The binder covers a patch of a Toprim domain-containing protein from Paenibacillaceae where helices bearing arginine and lysine sit beside strands and loops dotted with prolines and acidic residues.

The target sequence is: MPIHVIVEGKNDRSKLRRLLDPEISILCTFGTLNSEKLETLRKRVQDDEVYLFMDNDSSGKRIRAMLRDTFPDAEQIYTRKGYAGVEGTPDEYLVAQLEKAGLEAFIIYPEIF

The starting binder is an antibody Fv: VH: QVQLQQSGPRLVRPSQTLSLTCAISGDSVSTTGAAWSWIRQSPSRGLEWLGRTRFLRSWQNDYAVSVKSRITVNPDTSRNQFTLQLNSVTPEDTALYYCARFNNIGLSFDIWGQGTLVTVSS VL: QSALTQPASVSGSPGQSITISCTGTSSDIGYYDYVSWYQQHPDKAPKVLLYEVDDRPSGVSSRFSGSKSGNTASLTISGLQAEDQADYHCSSYTISKIWVFGGGTKLTVL

Co-folded model of the target and the binder:
């Protein structure tokens, strides 16, 4: 079954791309959501499995609320309040959140130097 | 800098097994986030992805449907190389064979070997 | 036959822009945004020009740009130069965990 992770921006996507196998599709909201963007996401995702990985701030909470209405069965993944969004979250924390969400089979673990 | 060096026979008889080797320098065949791939090119079919081996928690192989019953791609960590075996070849398997690294970060085949023209004929 | 459809040939004059299309299905090019483009000069291995639809590796001219809408991706080459004369290939990841290529496009610079 296809799996999508929805993030806020391109830098968030780039961060997660390094940690997730290409089989996991990563989609961006690219700023403020409107009905056109929501319909585009809905057509892209259809009945596929969805994870919402938004920043843990006021903007991310608003985006998450709108996406939850469109994807009511979507799994929620959170950053910690104090990190600068997904982009600014340490790899170790992101990996832990992805494991907690059940995505461990798709994680590209950072090499230990 | 990463380089791929191919070796193997240039002439193979029908029904035999085509075996090619791709030696890697500047990277490891077991690098997580890379896939080690074979791609062939012929005038009639253009570029054709054949298959890959990659390490993601364990070794995983994926093969094109057209060759899935006949193909094996194996890593060799001790020699830092990977191989192609294509069984039961026919003249339709005549092509220029490339090995290539797929890089997860760039989501593309960013390093290619020099190519090996393999002819399948009696 | 290739899984992705490209025009067999395109041509343009120096300084012009041209676009090469790559069309597939919702199970390949339409499923992921993992489209890459390769330039291949005669007797050379392919060289990556774009990945993830519109991203350029370091060292690739900004004259090469990409886009995708639905099941069709496009490579645009602006300011055509003589050295752009080559074969161009698109590639996409599929829902079946395999990569597929287009049939290739021969670009002639007049």

Residues are numbered sequentially along each chain, not by an antibody scheme. Every structure and outcome here is computed rather than measured. Each mutant is built on the best design so far and compared with it, and only improvements carry forward.

Problem: Light-chain Y32 rests against target E23 and hydrogen-bonds to its backbone. Is Y32E tolerated without loss of affinity?

Solution: No, predicted affinity falls sharply, and no reliable pose emerges. Glutamate removes the ring and puts a negative charge near target E23, and either could be responsible.

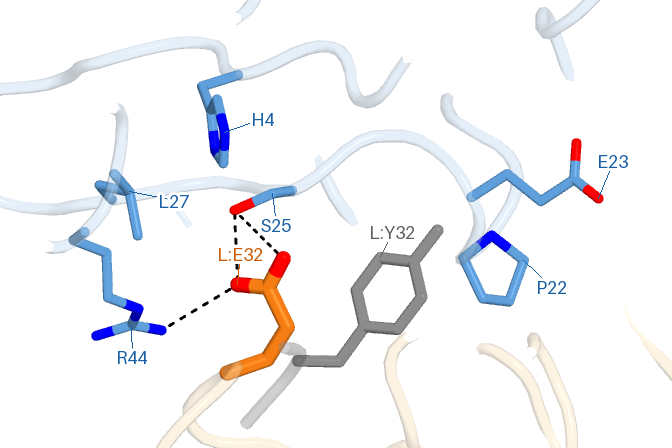
Light-chain Y32E near target E23, S25 and R44, with the old side chain gray, the new one orange and target residues blue. These views use one predicted model apiece and draw its polar contacts as dashes; only those that persist from model to model count as bonds in the text.

Problem: Light-chain Y34 lies against target P22 and hydrogen-bonds to R17 and the backbone of P22 and I24. True or false: Y34L leaves binding about equal?

Solution: False; predicted binding is far worse, with no dependable placement of the binder. Leucine's side chain cannot form hydrogen bonds, which probably explains the loss.

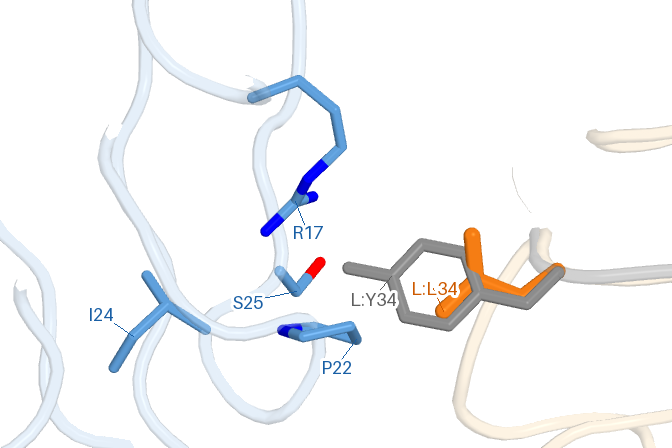
Light-chain Y34L, laid onto the earlier design's pose, beside target R17, P22 and I24.

Problem: Heavy-chain G33 only grazes target I108. Is G33N a help, a hindrance, or neither?

Solution: Neither, really, in the prediction, so glycine stays. Asparagine gains no firmer hold on target I108. Heavy-chain L56 loses its packing there, and heavy-chain N104 its hydrogen bond to the target R17 backbone, at no evident cost.

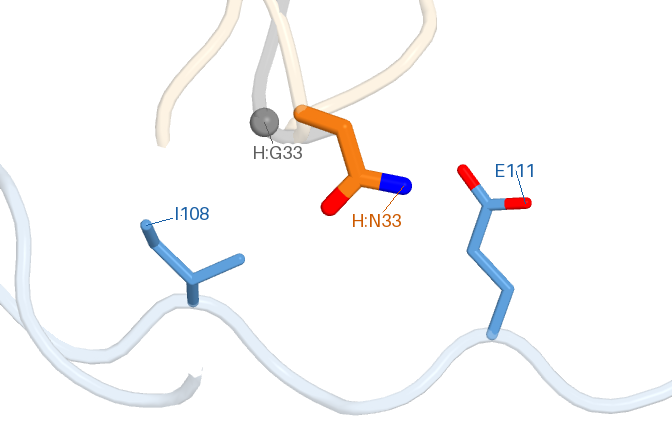
Heavy-chain G33N near target I108 and E111.

Problem: Heavy-chain L107 packs against target R17 and P22. Light-chain Y31 rests on target P2, and its backbone hydrogen-bonds to R44. Do heavy-chain L107F and light-chain Y31P improve binding?

Solution: No, modelled binding is far worse and the pose uncertain. Phenylalanine may crowd its site, or proline may distort the light-chain loop; this mutant cannot separate the two.

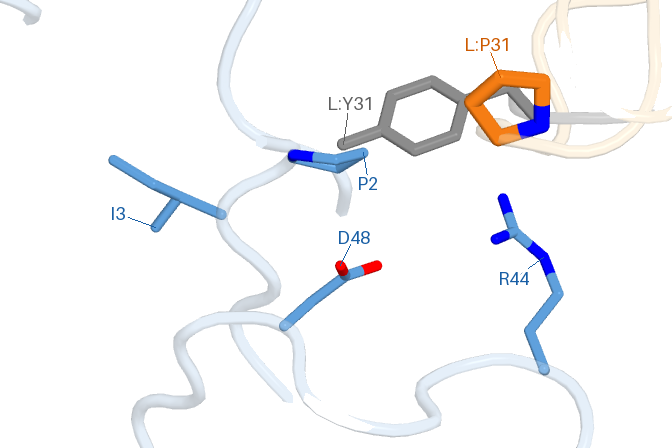
Light-chain Y31P near target P2, R44 and D48.

Problem: Heavy-chain N104 contacts target P22 and I108 and hydrogen-bonds to the R17 backbone. Light-chain K97 forms a salt bridge with target E23. Heavy-chain N104D with light-chain K97F makes a better binder: agree or disagree?

Solution: Disagree; it is predicted to bind far worse, with no trustworthy pose. Both substitutions make the binder more negative near the target's acidic D21 and E23, and one removes a salt bridge, so either could hurt.

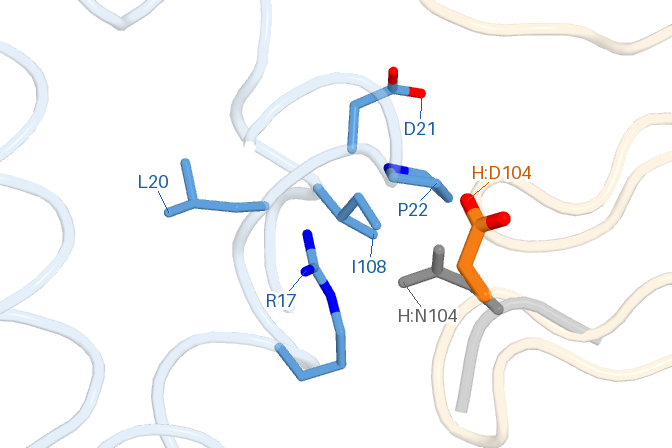
Heavy-chain N104D among target R17, D21, P22 and I108.

Problem: Light-chain Y32 holds target E23 through packing and a hydrogen bond, while light-chain Y93 just brushes it. Are Y32H and Y93R tolerated together?

Solution: No, much of the predicted affinity is lost, and the new contacts cannot be read reliably. Histidine may be too small to replace tyrosine, though the arginine could also be at fault.

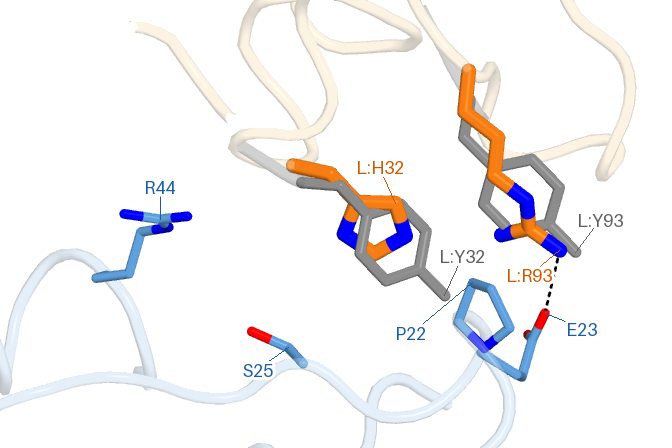
Light-chain Y32H and Y93R near target P22, E23 and S25.

Problem: Heavy-chain I105 leans on target R18, and light-chain G30 hardly reaches target R44. True or false: heavy-chain I105T with light-chain G30R leaves binding about equal?

Solution: False; predicted binding improves, and both substitutions are kept. Neither new residue makes much contact, so the local picture does not explain the gain. Elsewhere, heavy-chain R57 settles against target A105 and light-chain I95 against target P2, while heavy-chain N104 loses its hydrogen bond to target R17.

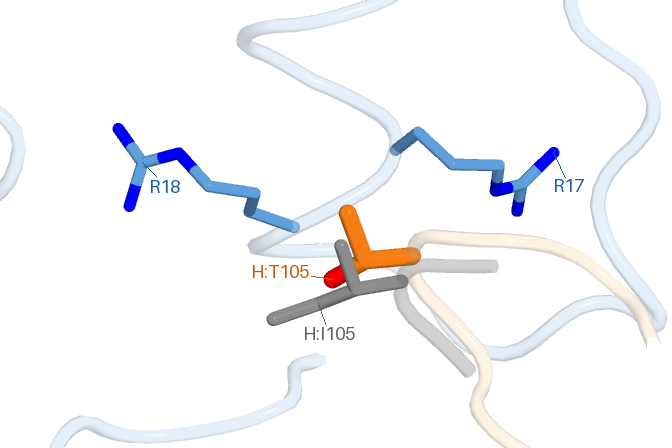
Heavy-chain I105T beside target R17 and R18.

Problem: Heavy-chain G33 and light-chain Y93 make only glancing contact with target I108 and E23, respectively. What is your verdict on heavy-chain G33Y with light-chain Y93F: help, hindrance, or neither?

Solution: A help to predicted binding, and both carry forward. The new tyrosine lies against target I108 and E111, the phenylalanine still only skims E23, and light-chain E52 loses a salt bridge with target R13. A large ring plausibly covers surface that glycine and asparagine cannot, but neither substitution is tested alone.

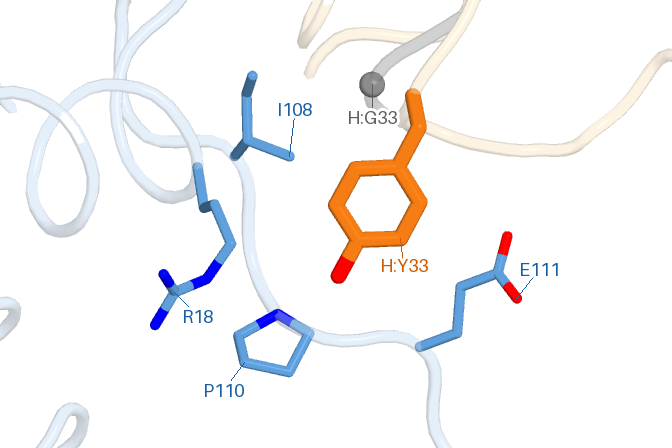
Heavy-chain G33Y near target I108, P110 and E111.

Problem: In the best design so far, heavy-chain T105 has no consistent target contact, while the backbone of light-chain R30 hydrogen-bonds to target R44. Does reverting them, with T105I and R30G, improve binding?

Solution: No, computed binding is worse. Isoleucine regains its packing against target R18, but glycine makes no lasting contact. The bond to target R44 may matter more than that packing, although the substitutions again move as a pair.

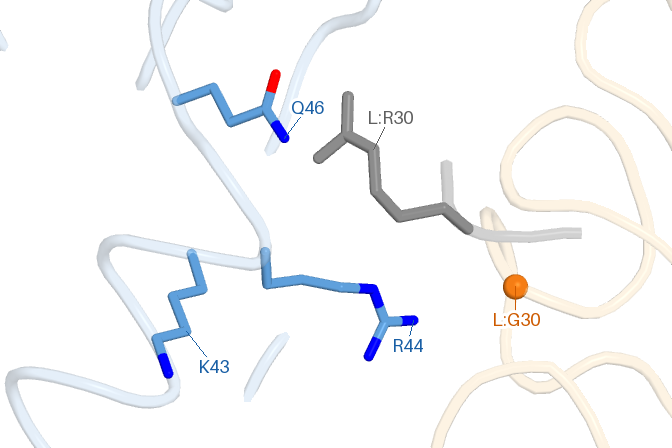
Light-chain R30G near target K43, R44 and Q46.

Problem: Heavy-chain R54 forms salt bridges with target D21 and E23, as light-chain D33 does with target R44. Heavy-chain R54Q with light-chain D33S makes a better binder: agree or disagree?

Solution: Disagree; predicted binding is far worse, and no convincing pose remains. Neutral side chains cannot keep those salt bridges, suggesting that at least one of these charge pairings is important.

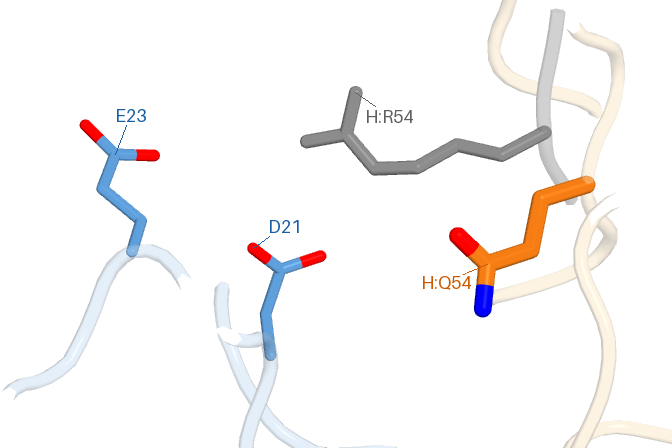
Heavy-chain R54Q beside target D21 and E23.

Problem: Heavy-chain T32 now lightly touches target I108 and Y109. Light-chain Y31 still rests on target P2, its backbone bonded to R44. Are heavy-chain T32R and light-chain Y31W tolerated?

Solution: Yes, with predicted affinity about unchanged, so neither is adopted. Arginine hydrogen-bonds to the target Y109 backbone, and tryptophan keeps the tyrosine's contacts while adding target M1. Light-chain R30 loses its bond to target R44, perhaps offsetting these gains.

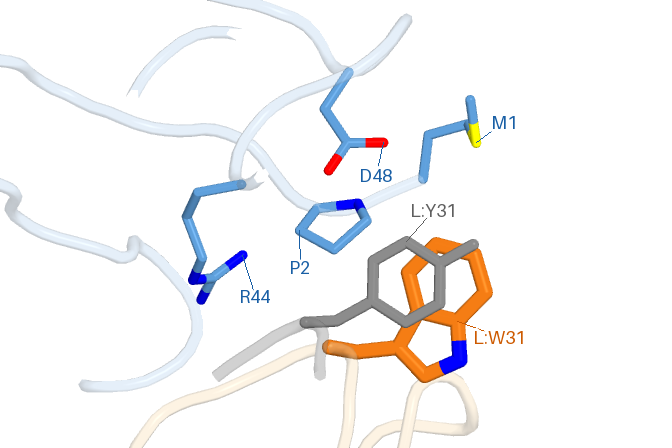
Light-chain Y31W near target M1, P2 and R44.

Problem: Heavy-chain L56 nestles against target D21, F106 and I108. True or false: the L56I mutant and the best design so far bind about equally?

Solution: False; the mutant is predicted to bind worse. Isoleucine only grazes target D21, I107 and I108, and heavy-chain R57 loses its packing against target A105, although heavy-chain T105 gains contact with target R18. Branching closer to the backbone probably fits this spot less well.

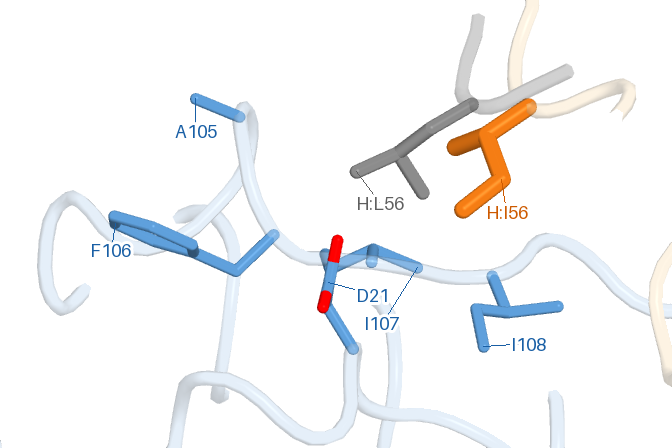
Heavy-chain L56I among target D21, A105, F106 and I108.

Problem: Light-chain Y31 meets target P2 with its ring and target R44 with its backbone. Is Y31R a help, a hindrance, or neither?

Solution: A help, by prediction, and it is kept. Arginine gives up the P2 packing, retains the backbone bond and adds a salt bridge with target D48, a likely source of the gain that neither aromatic residue can offer. Elsewhere, heavy-chain F102 meets target P22, light-chain F93 meets target E23, and light-chain E52 pairs with target R13 again. Heavy-chain L56 lets go of target I108, and light-chain Y32 loses its hydrogen bond to target E23.

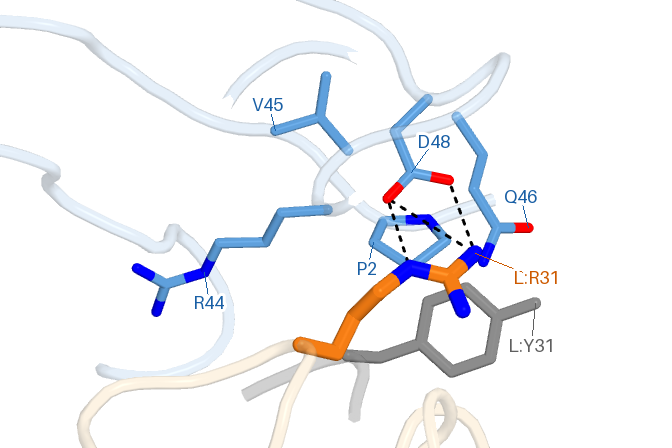
Light-chain Y31R near target P2, R44 and D48.

Problem: Light-chain Y32 now sits against target S25, and light-chain D54 forms a salt bridge with target K10. Do Y32I and D54Q improve binding?

Solution: No, predicted binding drops steeply, leaving the pose unresolved. That fits a need for tyrosine at light-chain position 32, though losing the charge opposite target K10 may contribute.

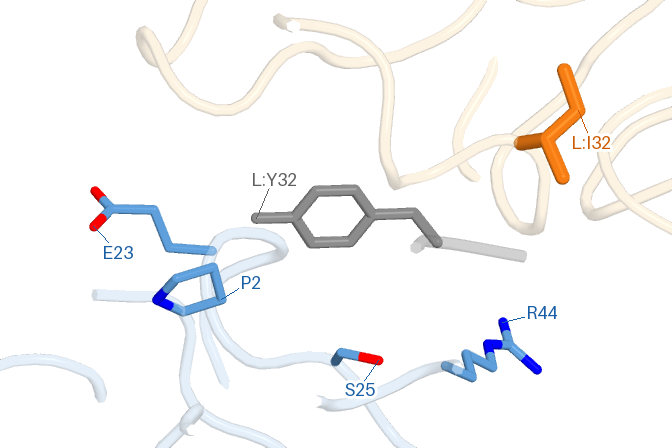
Light-chain Y32I, laid onto the earlier design's pose, near target E23, S25 and R44.

The best design overall carries heavy-chain G33Y and I105T with light-chain G30R, Y31R and Y93F. It is predicted to bind far better than the starting antibody, with a confidently modelled interface.

Its sequence is: VH: QVQLQQSGPRLVRPSQTLSLTCAISGDSVSTTYAAWSWIRQSPSRGLEWLGRTRFLRSWQNDYAVSVKSRITVNPDTSRNQFTLQLNSVTPEDTALYYCARFNNTGLSFDIWGQGTLVTVSS VL: QSALTQPASVSGSPGQSITISCTGTSSDIRRYDYVSWYQQHPDKAPKVLLYEVDDRPSGVSSRFSGSKSGNTASLTISGLQAEDQADYHCSSFTISKIWVFGGGTKLTVL

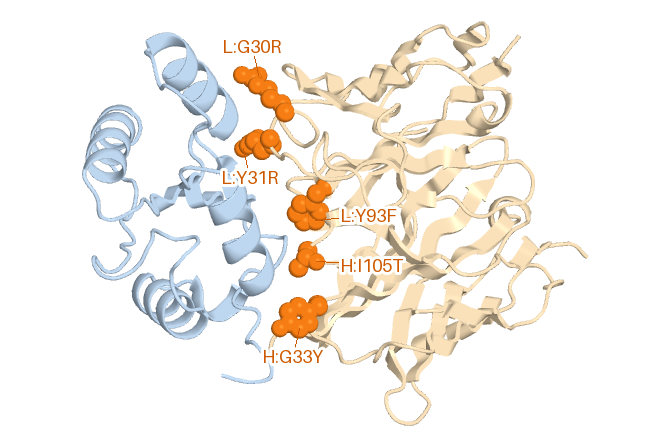
The final complex, with the target pale blue, the binder pale orange and side chains that differ from the start as orange spheres.

So what does this target want? The predictions favor a close fit around its D21 to S25 stretch. Light-chain Y34 supplies a ring and hydrogen bonds, light-chain Y32 supplies another ring, and heavy-chain F102, N104 and L107 gather around target P22. Nearby, leucine is preferred to isoleucine at heavy-chain position 56, and tyrosine at heavy-chain position 33 covers target I108, though its benefit appears only in a pair.

The predictions also favor locally matched charges. Positive heavy-chain R54 and light-chain K97 face the target's acidic D21 and E23 patch, and light-chain R31 reaches target D48. Negative light-chain D33 meets target R44, light-chain E52 meets target R13, and light-chain D54 and D55 meet target K10. Of these, only R31 is tested by a single substitution.

Avoid replacing light-chain Y32 or Y34. On the less specific evidence of paired substitutions, also be wary of removing salt bridges, or of placing proline at light-chain position 31, aspartate at heavy-chain position 104 or phenylalanine at heavy-chain position 107.